The target is a GNAT family acetyltransferase from Cytophagales.

Target sequence: MKTLLKENIYIETASVQDAELLADLQCKMAWETEEYMLDRNTVLQGLQALFNDVSKGIYYKVTHNEQVIGCMLNTFEWSEWRNGYVLWIQSLYIVPEFRAQGLFKLMYQYLQHKVKADNNLMGIRLYVDKTNVKASQVYKAIGMSDEHYTFFEWLNE

Starting minibinder sequence: MTNEELLERAVAELQEEYPDLELDEEDRRILLRAMEYALEEEPLDDDERRRTFMEFILIYIIGSGGGGEVAAKR

Backbone model:
Amino acid sequence: MKTLLKENIYIETASVQDAELLADLQCKMAWETEEYMLDRNTVLQGLQALFNDVSKGIYYKVTHNEQVIGCMLNTFEWSEWRNGYVLWIQSLYIVPEFRAQGLFKLMYQYLQHKVKADNNLMGIRLYVDKTNVKASQVYKAIGMSDEHYTFFEWLNE
Amino acid sequence: MTNEELLERAVAELQEEYPDLELDEEDRRILLRAMEYALEEEPLDDDERRRTFMEFILIYIIGSGGGGEVAAKR
């Protein structure tokens, strides 16, 4: 079911029919932000797998007059201490033509409302580059915290 | 200059590239609060605060420059 974000712009869950378009948007995001050539076939397979298994996450699309202008993935982290899930914001992309309209804010507020309305959802997390002090200051201003953790990874390549 | 005045100067400067840029009252509150966090870390003169507001707007309103997600997903 679609939810109005602002005049003529809606957010709704995506489905497998959106998979090719979402793969294209992710390739654009990776190139635009890091000049990283994402393997479209791998992404498409990952999207198809996600649409066949709700435990992997929920993809959203943002539309203007039925045209997709953005997307976002939520994945789930189970917290036994909170007896619930924490949502991760991933893969958020807004096409350049629709930037400067506050859509990140509205999408974040949409998720906050979902978390507040669902007893099984406990919070929201996201990654930010350590060197991006300004982004950290903005995220703190909207009520998020970077107080407790740092990110470490080992990837099987 | 006050943070409020410098914020409005940052908006005006960004409107040259983003003519449709508009902030509501909540946006302003959040951006002013982000500046309070920045000032807790170091003092900033007028020019530095104006440029910092421009970066906050790019991240929060325009939706660019905020991520490390691509690096984390690679």

All structures and binding outcomes here were computed, not measured.

The first variant, I59H/R74S, had a worse predicted interface than the starting design, which remained the template for further mutation. In binder helix 3, I59 had packed against target K134, A135 and V138. Histidine kept only A135 of these, adding a hydrogen bond to target Y139. At the binder's C-terminus, serine lost arginine's salt bridge to target E34 and its packing against Y36. Either loss could have been responsible.

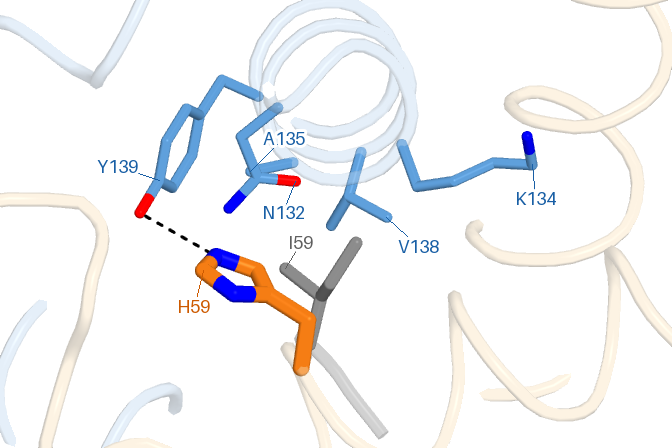
I59H near target K134, A135, V138 and Y139, with the old side chain gray, the new one orange and target residues blue. In every panel, a dashed line is a polar contact in that particular model; some don't hold up in repeat predictions, and the text doesn't count them.

I62V/K73P was predicted to be beneficial and became the template. Valine kept isoleucine's contacts with target R99 and A100. In the binder's C-terminal tail, proline exchanged lysine's hydrogen bond to target S91 for packing against Y127, a contact that binder A72 lost. A rigid ring against an aromatic side chain may have steadied the tail, although neither mutation was tested alone.

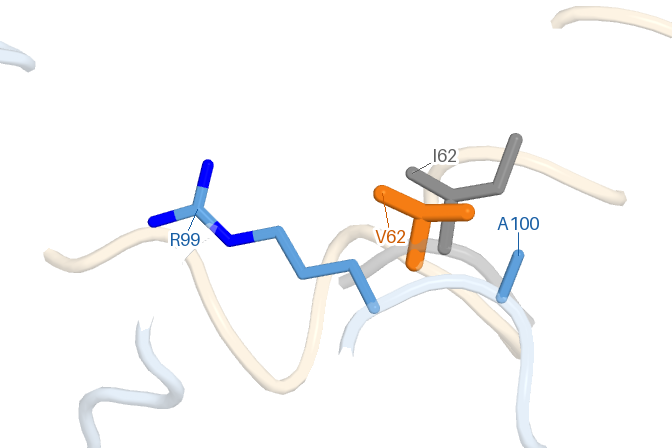
I62V beside target R99 and A100.

With A71M, engagement of the target was expected to be preserved, and the template stayed. Alanine had only grazed target Q90, S91 and Y127, whereas methionine lay against target M29 and A30. The added nonpolar contact brought no evident advantage.

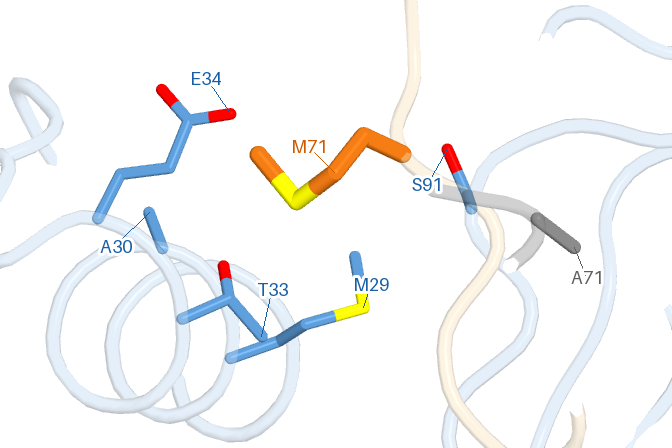
A71M near target M29, A30 and S91, with the old binder laid onto the new pose.

F56S/V70D fell far short of the template in the prediction. Binder F56 had packed against target K134, Q137 and V138, while V70 had brushed target L126, Y127 and Y139. The variant could not be placed reliably, so its contacts were unknown. Removing an aromatic anchor and bringing a charge near hydrophobic residues were both plausible causes.

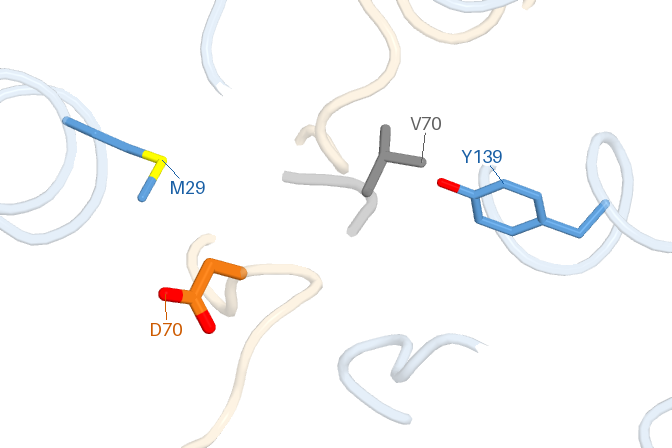
V70D near target M29 and Y139, with the variant laid onto the earlier design's pose.

The Y37T/E41K/E69Q variant was predicted to bind less avidly than the template. In binder helix 2, Y37 had covered target Q137, K140 and A141, but threonine scarcely reached Q137. Lysine lost the hydrogen bond from binder E41 to that same glutamine. Binder Q69 removed a negative charge near target E32 and packed against M29, T33 and Y93, apparently too little to compensate.

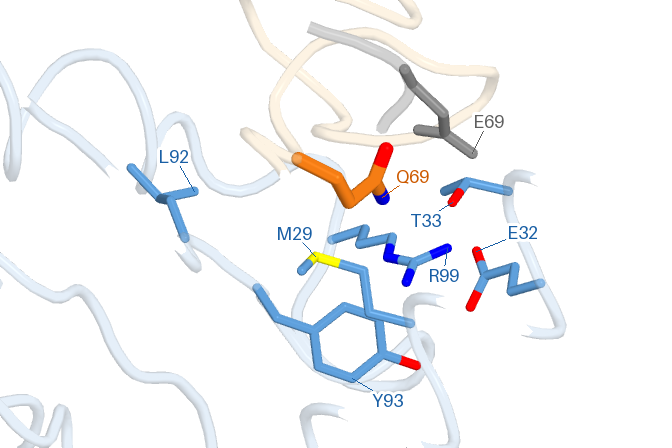
E69Q near target M29, E32, T33 and Y93, with the old binder laid onto the new pose.

The modelled interface of T52D/V70Q was worse than the template's. Aspartate kept threonine's packing against target K134 and added a salt bridge, but binder E55 lost its own bridge to that lysine, suggesting a mere exchange of partners. Unlike the loosely held valine, binder Q70 packed against target I89 and L92 and hydrogen-bonded to the backbone of S91, L92 and Y127. These gains did not explain the decline, though burying a polar amide may have been costly.

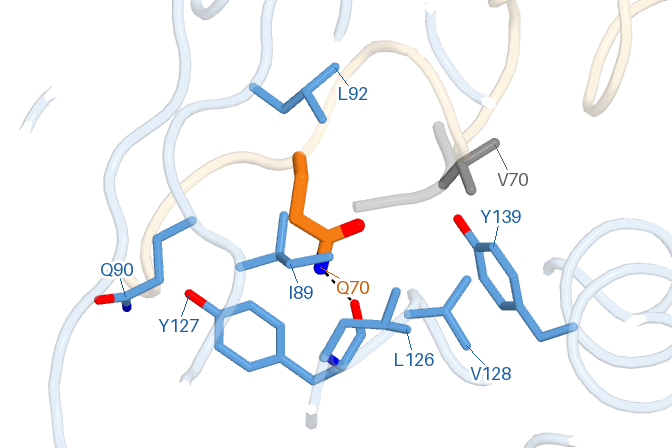
V70Q near target I89, L92 and Y127, with the old binder laid onto the new pose.

For D24E, the computed effect was inconsequential, and the mutation was not kept. Both acids formed a salt bridge with target K105, so this binder loop seemed to tolerate the extra methylene.

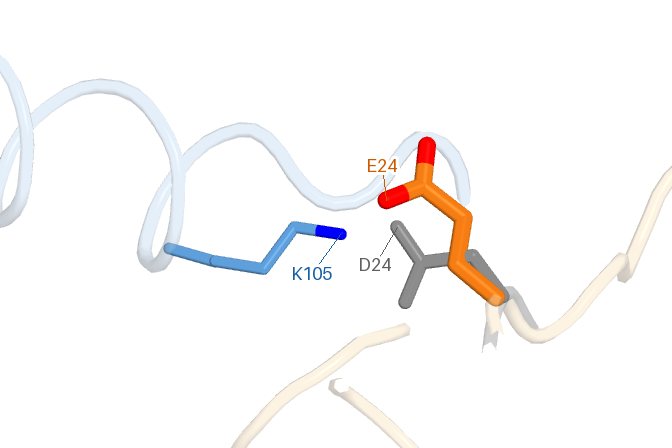
D24E beside target K105.

When the binder took on G66E/E69L/V70I, its predicted engagement was greatly enhanced, and this variant became the template. Leucine removed the like charge near target E32 and packed against T33, Y93, I94 and R99. Isoleucine settled against target I89, L92 and F104, with backbone hydrogen bonds to the strand residues S91 and L92. Binder E66, replacing a glycine with no stable contact, made a backbone hydrogen bond to target N132 but sat near the acidic D129. Hydrophobic anchoring of the tail probably contributed, although no mutation was isolated.

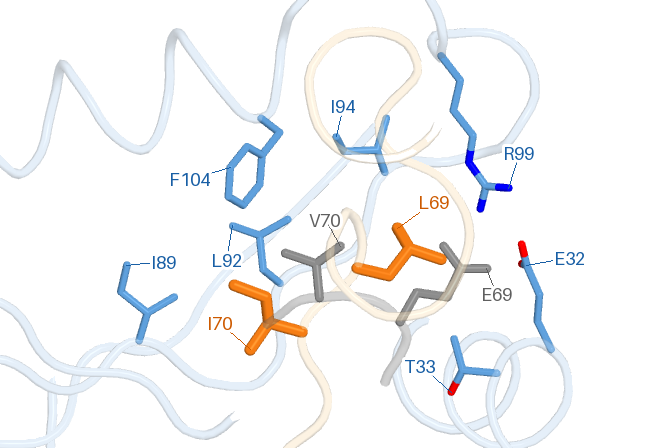
V70I and E69L among target T33, I89, L92, I94, R99 and F104, with the old binder laid onto the new pose.

E26D/Y60W/V62L was computed to underperform the template. Aspartate lost a marginal contact with target Q109. Tryptophan retained tyrosine's contacts with target F104, K105, V138 and I142 and added Y108. Leucine gained backbone hydrogen bonds to target Q101 and G102 but left R99. Meanwhile, binder L69 lost target I94 and R99, and binder E66 lost its bond to target N132. Extra bulk in helix 3 may have displaced the tail.

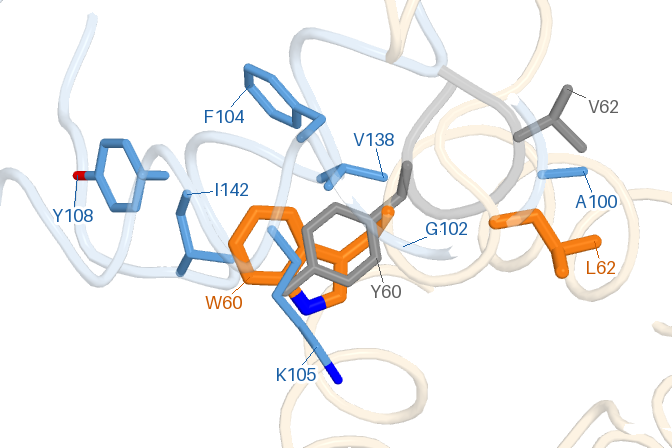
Y60W and V62L near target A100, G102, F104, K105, Y108, V138 and I142.

The I30A variant was expected to bind far less avidly than the template. From binder helix 2, isoleucine had packed against target A141 and I142, which alanine hardly reached. Binder L69 also lost target I94. This single mutation suggested that the nonpolar patch at A141 and I142 needs a sizeable hydrophobic partner.

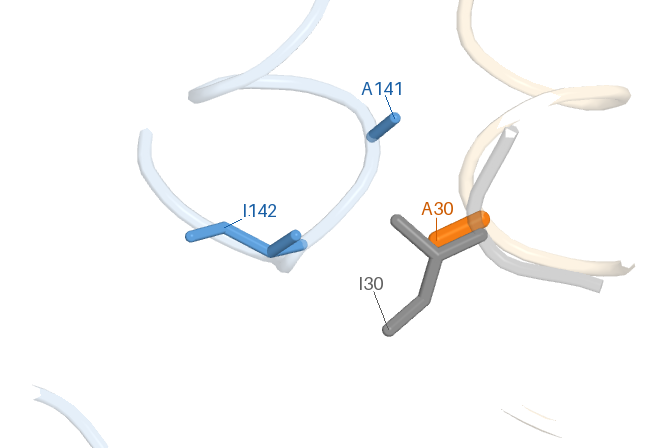
I30A beside target A141 and I142.

L58E was judged beneficial in the prediction and joined the template. Neither leucine nor glutamate at this helix 3 position made a lasting contact with the target, so the contacts did not explain the gain. A charged side chain may simply have suited a site outside the interface.

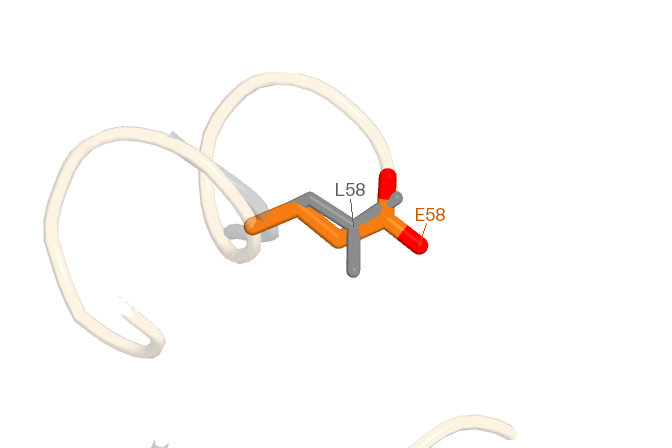
L58E, with no target residue close enough to be drawn.

With L21Q/P73Y/R74M, modelled engagement was severely impaired. Binder position 21 remained peripheral. Tyrosine kept proline's contact with target Y127 but not Q90, and methionine gave up arginine's interactions with target E34 and Y36, merely skimming L155. The salt bridge from binder E55 to target K134 also disappeared. As with R74S, losing the arginine accompanied a decline, but other mutations were present both times.

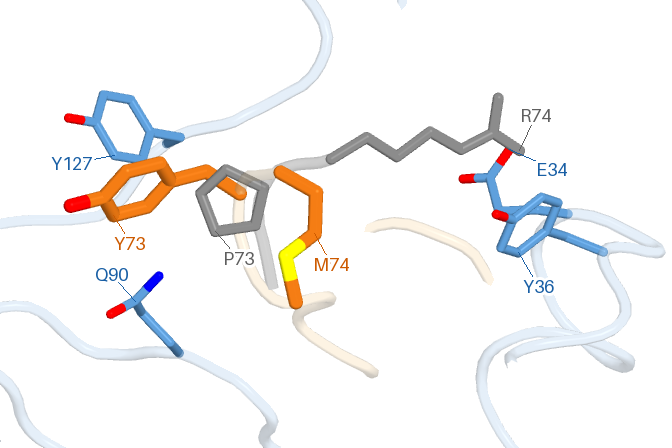
P73Y and R74M near target E34, Y36, Q90 and Y127.

E66G/G67H stood below the template in predicted binding. Glycine removed the charge near target E34 and D129, but also the contacts with T33 and N132. Binder G67 had offered only a backbone hydrogen bond to target Y139, whereas histidine packed against L92, F104 and Y139 and hydrogen-bonded to L92 and Y139. However, binder L69 lost target Y93, I94 and R99, suggesting that the tail had rearranged at the expense of better packing.

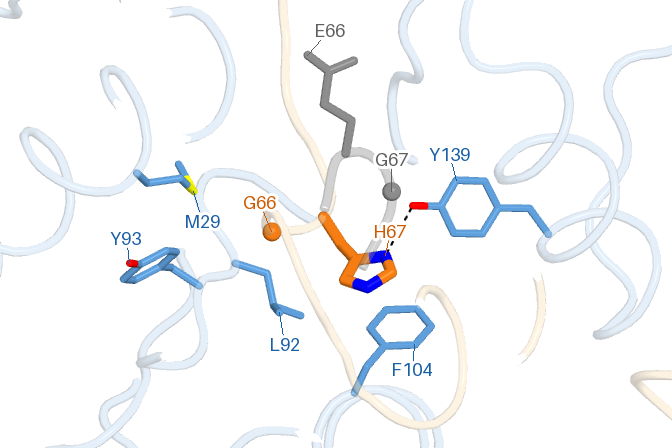
G67H and E66G near target M29, L92, F104 and Y139, with the old binder laid onto the new pose.

For Y37F/L69V/I70V, the computed interface was far worse than the template's. Phenylalanine kept tyrosine's packing partners, and binder V70 still met target L92 and F104 with its backbone hydrogen bonds intact. Binder V69 gained target M29 but no longer reached I94 or R99, and binder D24 lost its salt bridge to target K105. The shorter valines may have filled their sites less well, although the contacts did not fully explain so large a drop.

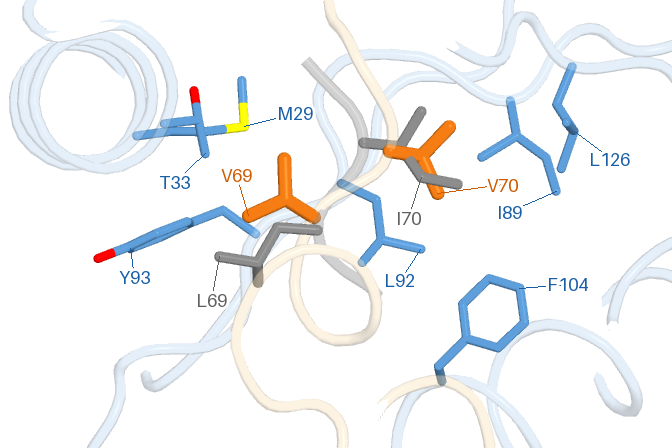
I70V and L69V among target M29, T33, I89, L92, Y93 and F104.

The I30S variant was predicted to bind less tightly than the template. Like alanine, serine made only glancing contact with target A141 and I142. Both small replacements did poorly, pointing to lost hydrophobic bulk rather than polarity as the main problem.

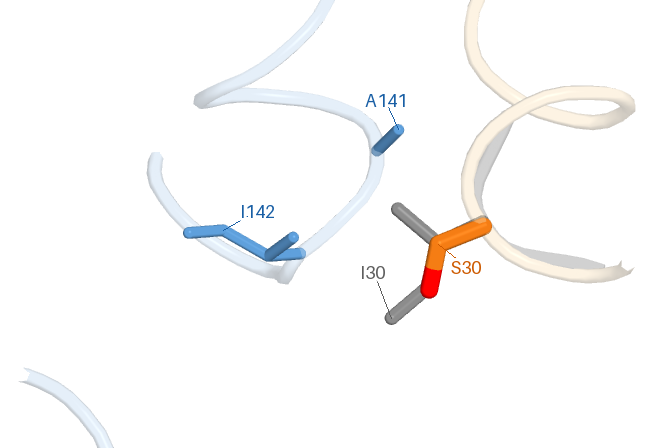
I30S beside target A141 and I142.

E55N/V62F/L69W gave a much poorer predicted interface than the template. Asparagine still lay against target K134 but could not form glutamate's salt bridge. Phenylalanine kept valine's packing, while its backbone hydrogen bond moved from target A100 to R99. Tryptophan retained all of leucine's partners and added target M29. Elsewhere, binder R33 lost its hydrogen bond to the backbone of target A141. The missing charge, crowding by the aromatic rings, or both may have been responsible.

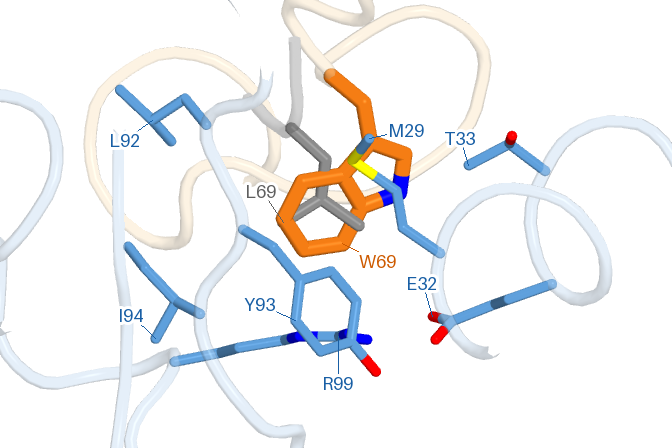
L69W among target M29, T33, Y93, I94 and R99.

The best design overall carried L58E/I62V/G66E/E69L/V70I/K73P. It had a confidently modelled interface and was predicted to bind far better than the starting design.

Final sequence: MTNEELLERAVAELQEEYPDLELDEEDRRILLRAMEYALEEEPLDDDERRRTFMEFIEIYIVGSGEGGLIAAPR

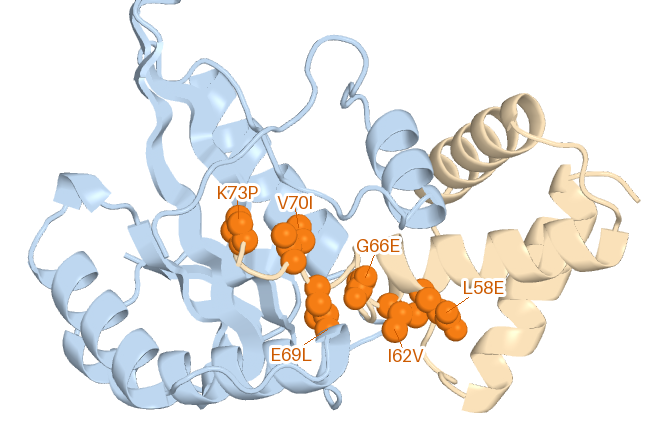
The final complex, with the target pale blue, the binder pale orange and side chains that differ from the start as orange spheres.

Against this target, the predictions favor a binder that combines helical packing with an anchored tail. On the helices, they favor a sizeable hydrophobic side chain at binder position 30 against target A141 and I142, the clearest preference from single mutations. Binder Y37, F56, I59 and Y60 supply aromatic and aliphatic cover along the target helix from K134 to I142. Acids at binder positions 24 and 27 pair with target K105, and one at 55 pairs with target K134. Outside the interface, glutamate is preferred to leucine at binder position 58.

In the tail, where the evidence comes mostly from combined mutations, the predictions favor binder L69 against target Y93, I94 and R99, and binder I70 against target L92 and F104, with its backbone bonded to the target strand. They also favor binder P73 against target Y127 and binder R74 beside target E34 and Y36. They argue against shrinking the hydrophobic anchors, making binder position 70 polar, enlarging V62, or gaining new contacts at the cost of the packing around L69.